Interviewer: How does a binder cover a largely helical surface where greasy side chains lie among charged ones? That is the problem at this site on bacterial rubrerythrin.

The target sequence is: MRSKFNIDEIFEIAEQIERNGAKFYSDSADIVPANSPSHKLLITLAEMEIKHEAIFASMRKDIISQEKMDSIMNPYFDPDGIAGMYLKSIADGQVFDINQPLLNRNESTETILKLALDREKDSIIFYLSIKEAISENLIQKNIDIIIKEEMSHIAYITSVLYNNTKR

The starting minibinder is: MTDEERREEFEEEAEKLRERALELLDEFFDDLEDKFSNDEDVDFDDIDDDFDDLLDELKRRVRRVWERLRRRFRDDDDDDD

Backbone model:
């Protein structure tokens, strides 16, 4: 017997992704030179990830009943639970690992920022997949806002990387 | 096809979806990097419009890939996988 895909589980995963991101950024800030542009960026990114976790938590709290959870799911895109299977595979670590290994204190700033880019891109892909499983318009808008902020994270990180190496 | 074989095949196709989405993101941000290198000043209004366009294109392409996956796995005698 298969369990029904549950929006509460989706938001729990999204909260975990953002929480792990905030930890990655704050741990990374402890490794890079103090008062460097990278340090300031990483602190700012950690704060923005905490904000995103709170947004997902708020959306999750607005879900009051199982009937509302069922009505929010998108029956035209996920009648057989295909997007739900994908999202659950991510949560189980089958597609990508939402946890990060501990950083070596000797990691270069460049390596840290490249790892940050990979994390941001994976978050965007996961959040796009959530949108394919959910039909509710306000949730769609909130996730779009978060995706655009993740895109701005990529731009900030790229700017810092580029200023260090000049192309 | 067993449930295990079906899950493994689905996970392979899902990884291909991830790789295709990454390719689009990489292409966009490589182009954005060139814009930064030529201007030094980043105009937030220009970037915000570019992000709206990227988001719209990502939504279209990801939805198309998901539709293909749904068609492939819908035709099996599958009641919840």
């Amino acid at each position: 017997m298969r369990s029904k895909f549950n929006i509460d589980e989706i938001f729990e995963i999204a909260e975990q992704i953002e929480r792990n991101g905030a930890k990655f950024y704050s741990d990374s800030a402890d490794i890079v030179p103090a008062n460097s542009p990278s340090h300031k960026l990483l602190i700012t990114l950690a704060e923005m990830e905490i904000k995103h976790e709170a947004i997902f938590a708020s959306m999750r709290k607005d879900i009051i009943s199982q009937e509302k959870m069922d009505s929010i799911m998108n029956p035209y895109f996920d009648p057989d639970g295909i997007a739900g299977m994908y999202l659950k595979s991510i949560a189980d670590g089958q597609v990508f690992d939402i946890n990060q290994p501990l950083l070596n204190r000797n990691e270069s700033t460049e390596t840290i920022l490249k790892l940050a880019l990979d994390r941001e891109k994976d978050s965007i892909i996961f959040y796009l997949s959530i949108k394919e499983a959910i039909s509710e318009n306000l949730i769609q808008k909130n996730i779009d806002i978060i995706i655009k902020e993740e895109m701005s994270h990529i731009a900030y990180i790229t700017s810092v990387l580029y200023n260090n190496t000049k192309r | 096809m067993t449930d295990e074989e079906r899950r493994e095949e689905f996970e392979e196709e899902a990884e291909k979806l991830r790789e295709r989405a990454l390719e689009l993101l990489d292409e966009f941000f490589d182009d954005l990097e060139d814009k930064f290198s030529n201007d030094e000043d980043v105009d937030f209004d220009d970037i915000d419009d570019d992000f709206d366009d990227l988001l719209d294109e990502l939504k279209r392409r990801v939805r198309r890939v998901w539709e293909r996956l749904r068609r492939r796995f819908r035709d099996d005698d599958d009641d919840d996988d």

Designer: It lays two helices across the site. Every structure and binding effect here is a computed judgment about the interface, not a measurement. Each mutant is built on and compared with the reference, the best design so far.

Interviewer: Is binding worse or better with Phe36 to Leu?

Designer: Neither; it is predicted to be about unchanged. This first-helix position trades packing on target Ala155 for Ser159, so the ring seems dispensable. The starting design remains the reference.

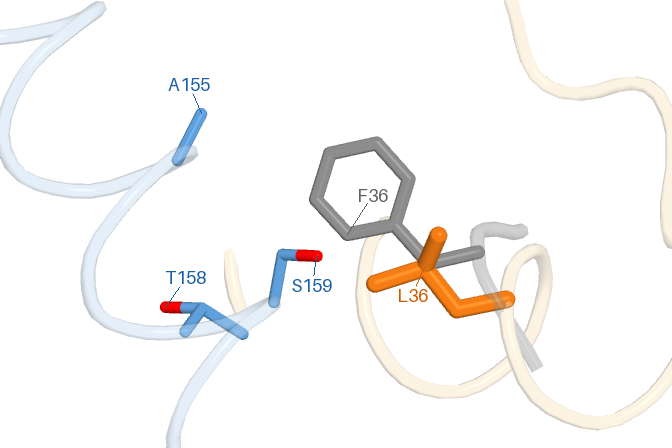
Phe36 to Leu, with the old side chain gray, the new one orange, and target Ala155, Thr158 and Ser159 blue. In every panel, a dashed line is a polar contact in that particular model; the discussion ignores those that don't recur across predictions.

Interviewer: Would Asp3 to Gln, Leu25 to Tyr, Glu33 to Asp and Arg63 to Leu make a worse binder or a better one?

Designer: Worse, by prediction, so they are dropped. On the first helix, Leu25 touches target Lys121, Ile124 and Ile125; tyrosine keeps only Lys121, hydrogen bonding to its backbone. Positions 33 and 63 lose salt bridges to target Arg167 and Glu132, respectively, while position 3 makes no lasting contact. Any of those losses could matter.

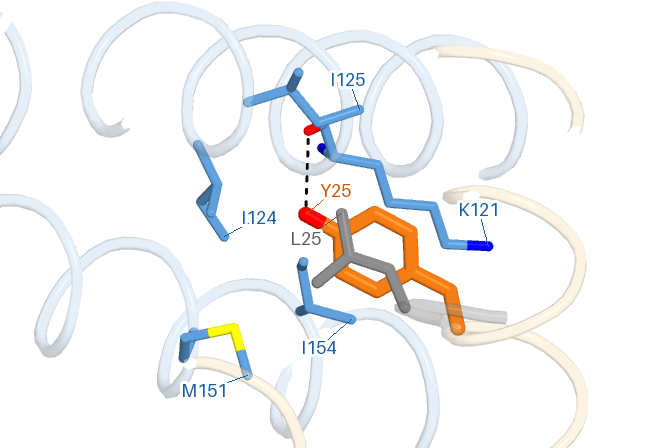
Leu25 to Tyr beside target Lys121, Ile124 and Ile125.

Interviewer: Which describes Leu25 to Phe, Glu40 to Asp, Asp52 to Ser and Arg70 to His: stronger or weaker?

Designer: A weaker predicted binder, and the reference stands. Phe25 reaches target Ile154 but leaves Ile125, Ser52 loses the salt bridge to target Lys148, and position 70 moves from target Phe77 to Ile82. With either ring at 25, binder Phe29 loses target Met151, so bulk there may disturb neighboring packing.

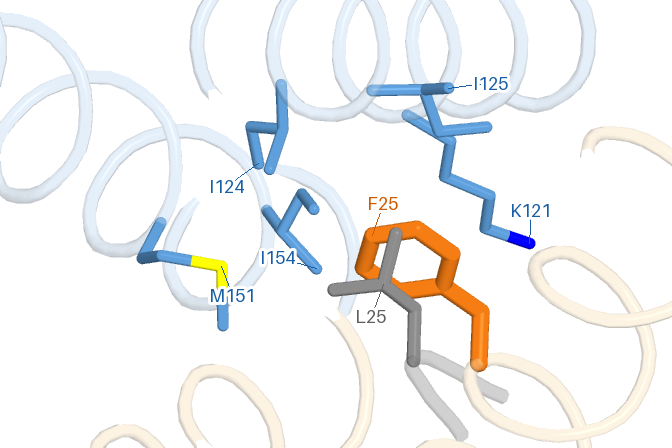
Leu25 to Phe among target Lys121, Ile124, Ile125 and Ile154.

Interviewer: With Asp81 to Tyr, is binding tightened or loosened?

Designer: Seemingly neither, in the prediction. Neither residue settles against the target from the binder's tail, and Asp81 stays.

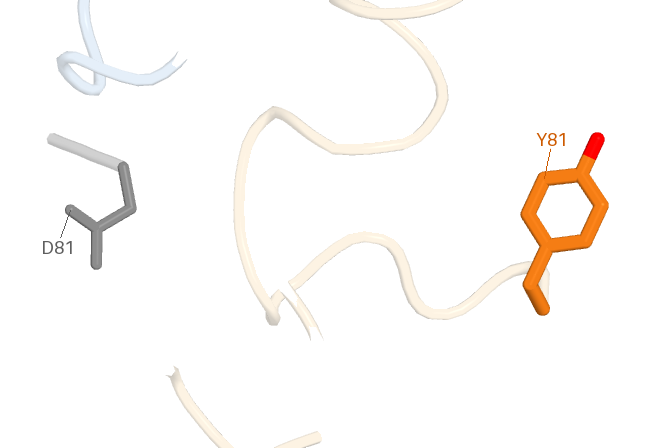
Asp81 to Tyr, with the old binder overlaid on the new pose and no target residue near enough to draw.

Interviewer: True or false: Phe10 to Ile, Glu11 to Arg, Phe36 to Leu and Trp66 to Phe would cost some binding.

Designer: False; predicted binding improves, and this mutant becomes the reference. On the first helix, Ile10 keeps target Tyr86 and exchanges Ile82 for Met85, Arg11 reaches target Gln94, and Leu36 has no steady partner. On the second, Phe66 keeps tryptophan's contacts with target Ala83, Tyr86 and Glu132. Binder Arg18 also gains target Val95 and Phe96. Smaller side chains may let this end settle better, but no single change can take the credit.

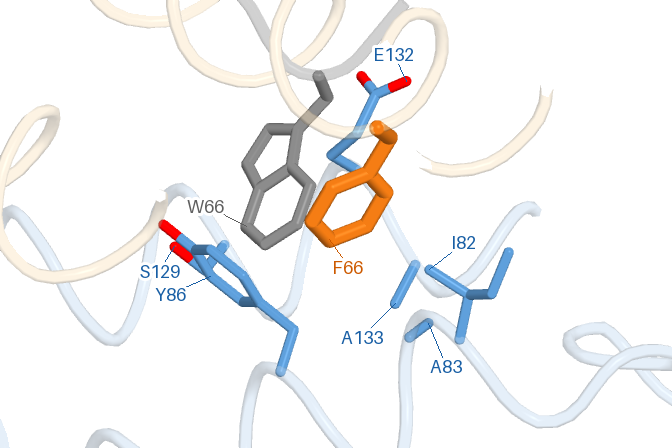
Trp66 to Phe near target Ala83, Tyr86 and Glu132.

Interviewer: In which direction do Arg18 to Asn, Leu22 to Glu, Lys59 to His and Val65 to Gln push binding?

Designer: Downward, as modelled, so none is kept. Asn18 loses arginine's salt bridge to target Asp122. Glu22 brings a negative charge near that same aspartate, replacing leucine's packing on target Lys121 and Ile125, and Gln65 lets go of target Tyr86. His59 gains a hydrogen bond to target Glu132, apparently too little to compensate.

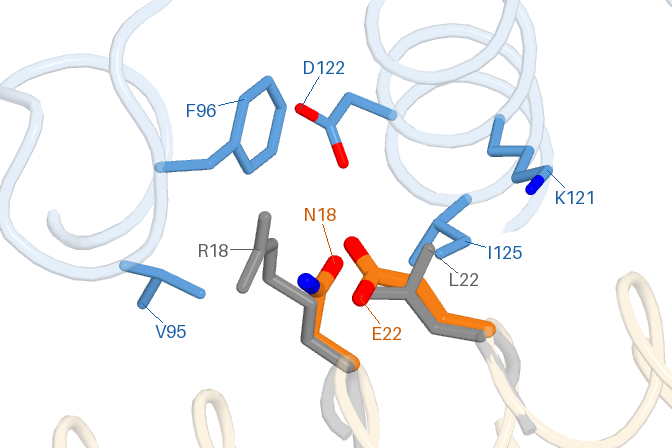
Arg18 to Asn and Leu22 to Glu around target Lys121, Asp122 and Ile125.

Interviewer: Is binding worse or better with Phe29 to Trp, Asp39 to Gly, Leu55 to Ala and Val62 to Ile?

Designer: Neither, by prediction, so the reference holds. Trp29 covers target Met151, Ile154 and Ala155 as phenylalanine does, and Gly39, in the loop, only grazes the target. Ala55 gives up target Ile147, Lys148 and Met151, while Ile62 adds target Leu128 and Ser129. Gains and losses may cancel, or each may be small.

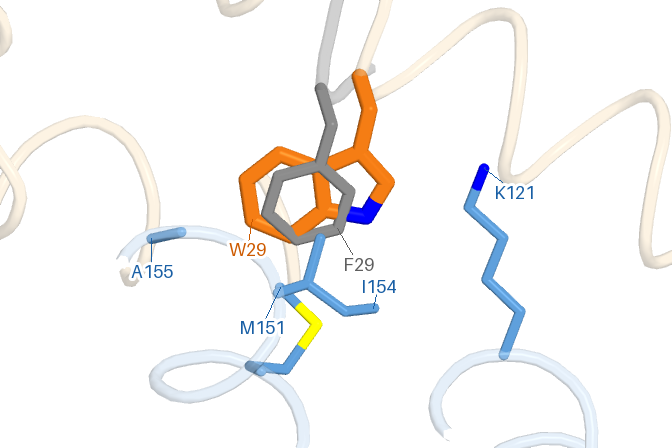
Phe29 to Trp beside target Met151, Ile154 and Ala155.

Interviewer: Would Leu55 to Phe alone make the binder worse or better?

Designer: Worse, the prediction says, so leucine stays. The ring on the second helix adds target Leu128 and Asp144 but loses Met151, and binder Asp48 loses its salt bridge to target Lys148. Since alanine is tolerated alongside other changes, excess bulk seems the likely trouble.

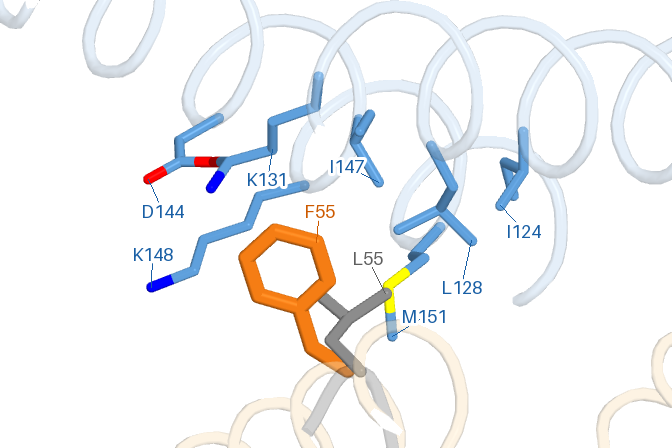
Leu55 to Phe among target Leu128, Asp144, Ile147, Lys148 and Met151.

Interviewer: Is the mutant with Glu8 to Arg, Ile10 to Val, Leu24 to Arg and Phe66 to Leu stronger or weaker?

Designer: Neither; it is expected to bind comparably and is not adopted. Positions 8 and 24 have no steady partners before or after. Val10 retains target Met85 and Tyr86, while Leu66 keeps only Tyr86, suggesting that smaller nonpolar residues can serve at both.

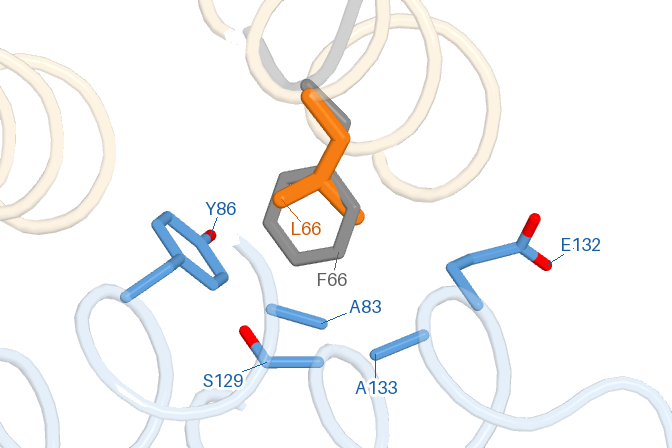
Phe66 to Leu near target Ala83, Tyr86 and Glu132.

Interviewer: Do Glu33 to Arg, Val62 to Lys, Val65 to Ala and Leu69 to Tyr tighten or loosen binding?

Designer: They loosen it greatly, by the look of the prediction, and are discarded. Where Val62 touches target Glu132, lysine lies against Tyr86 and Ser129, perhaps partly burying its charge. Ala65 loses target Tyr86 and Arg33 loses target Tyr162, while Tyr69 retains target Ile82. The blame may be shared.

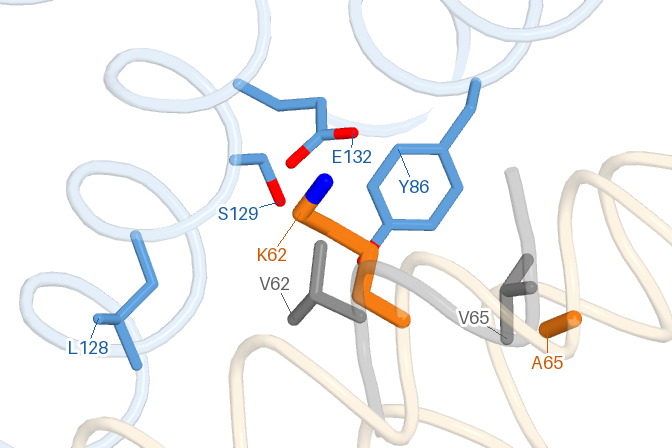
Val62 to Lys and Val65 to Ala near target Tyr86, Leu128, Ser129 and Glu132.

Interviewer: True or false: Arg7 to Gly, Phe28 to Tyr, Phe29 to His and Asp52 to Phe would cost binding.

Designer: True; the predicted loss is large, and the reference stays. The more polar His29 leaves the target's greasy Met151, Ile154 and Ala155 for Leu117 and Thr158, although Tyr28 picks up target Ile154. Phe52 cannot form the salt bridge to target Lys148, and Gly7 may destabilize the first helix. These effects cannot be separated here.

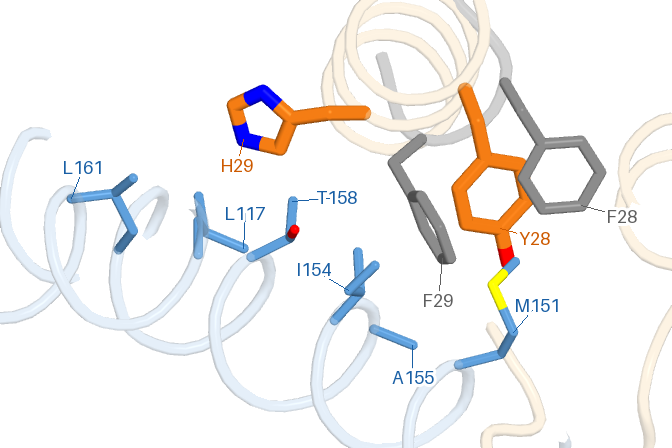
Phe29 to His and Phe28 to Tyr near target Leu117, Met151, Ile154 and Thr158.

Interviewer: Which way do Arg6 to His, Arg18 to Lys, Glu33 to Arg and Arg63 to Glu push binding?

Designer: Downward, as computed, so none carries forward. Lys18 still lies against target Val95 and Phe96 and hydrogen bonds to the Val95 backbone, but misses the bridge to target Asp122. Glu63 turns attraction to target Glu132 into likely repulsion. Poorer charge pairing is a plausible cause.

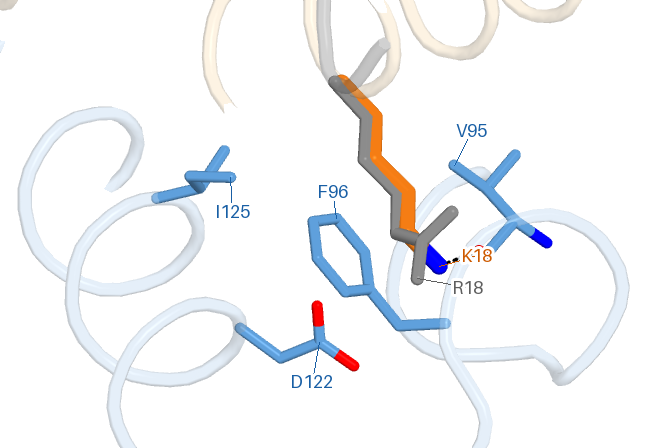
Arg18 to Lys beside target Val95, Phe96 and Asp122.

Interviewer: Is binding worse or better with Val62 to Ile alone?

Designer: Neither, in the prediction, so valine remains. Isoleucine keeps target Glu132 and adds Leu128 and Ser129, while binder Leu54 loses target Met151. There seems to be room for another carbon, but no reward.

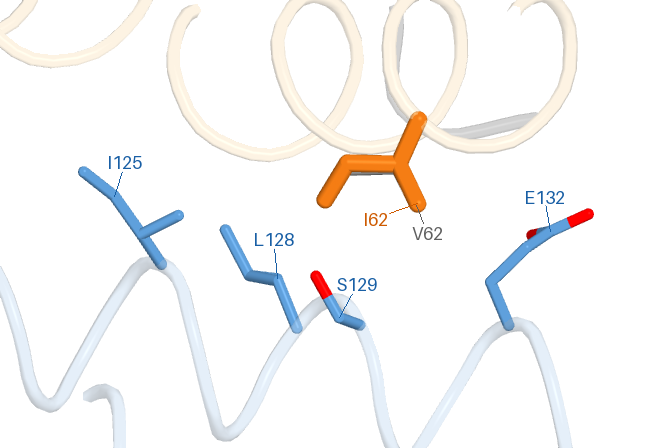
Val62 to Ile beside target Leu128, Ser129 and Glu132.

Interviewer: Would Leu17 to Ile, Arg18 to Asn, Glu33 to Asp and Phe66 to Ile make the binder worse or better?

Designer: Far worse, as modelled, and the reference is unchanged. Asn18 again loses the bridge to target Asp122, the shorter Asp33 leaves target Thr158 and only brushes Tyr162, and Ile66 loses target Glu132. Ile17 sits more firmly on target Tyr86, but lost reach elsewhere may outweigh that.

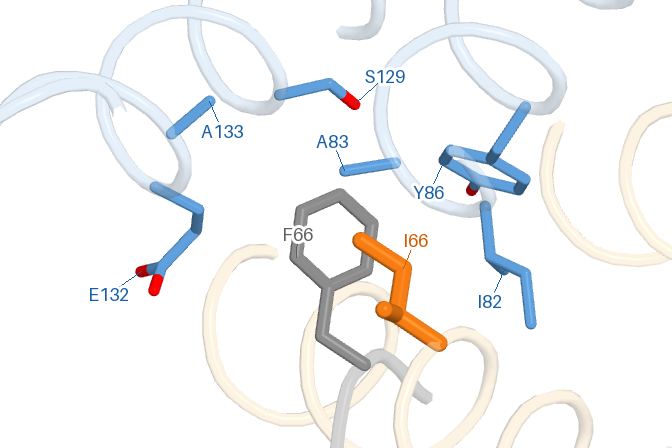
Phe66 to Ile near target Ala83, Tyr86 and Glu132.

Interviewer: Does Lys59 to Tyr give a stronger binder or a weaker one?

Designer: A stronger one, by prediction, and it becomes the reference. Lysine on the second helix sits near the target's similarly positive Lys131. Tyrosine removes that pairing, rests against target Leu128, Lys131 and Glu132, and hydrogen bonds to Glu132. Histidine also bonds to that glutamate in a weaker mutant, so either the ring's packing matters or histidine's companion changes mask a benefit.

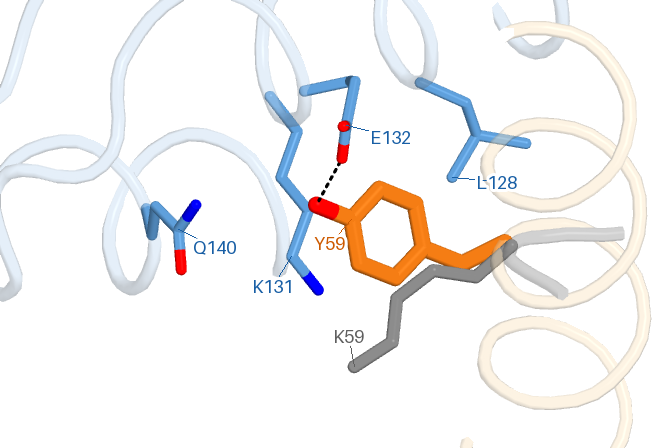
Lys59 to Tyr among target Leu128, Lys131 and Glu132.

Interviewer: Which design comes out best overall?

Designer: The one carrying Phe10 to Ile, Glu11 to Arg, Phe36 to Leu, Lys59 to Tyr and Trp66 to Phe. It is predicted to bind far better than the start, with a confidently modelled interface.

Its sequence is: MTDEERREEIREEAEKLRERALELLDEFFDDLEDKLSNDEDVDFDDIDDDFDDLLDELYRRVRRVFERLRRRFRDDDDDDD

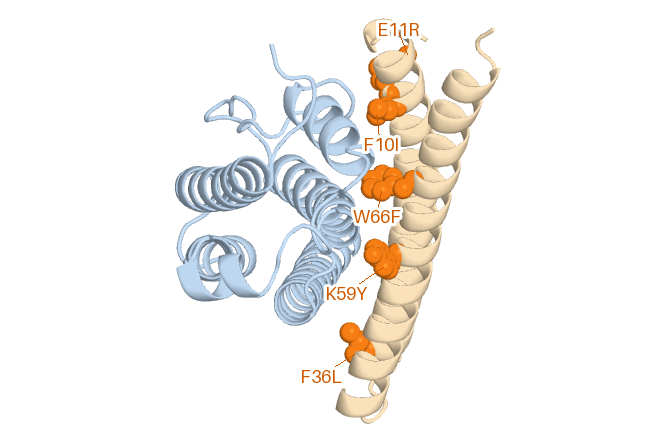
The final complex, with the target pale blue, the binder pale orange and side chains that differ from the start as orange spheres.

Interviewer: So what does this target want from a binder?

Designer: The predictions favor a nonpolar face with carefully sized side chains. That means Phe or Trp at binder position 29 against target Met151 and Ile154, leucine at 25 and 55, and Val or Ile at 62 by target Leu128. Around target Tyr86, they favor Ile or Val at 10 and Phe or Leu at 66. The clearest single gain is binder Tyr59, beside target Lys131 and Glu132.

Along that face, they favor keeping binder Arg18 paired with target Asp122, binder Asp48 and Asp52 with target Lys148, and binder Glu33 against target Tyr162. They disfavor rings at 25 and 55, histidine at 29, lysine at 62, and acids at 22 or 63, which face the target's own acids. Of those warnings, only phenylalanine at 55 rests on an isolated change; the others are inferred from combined changes.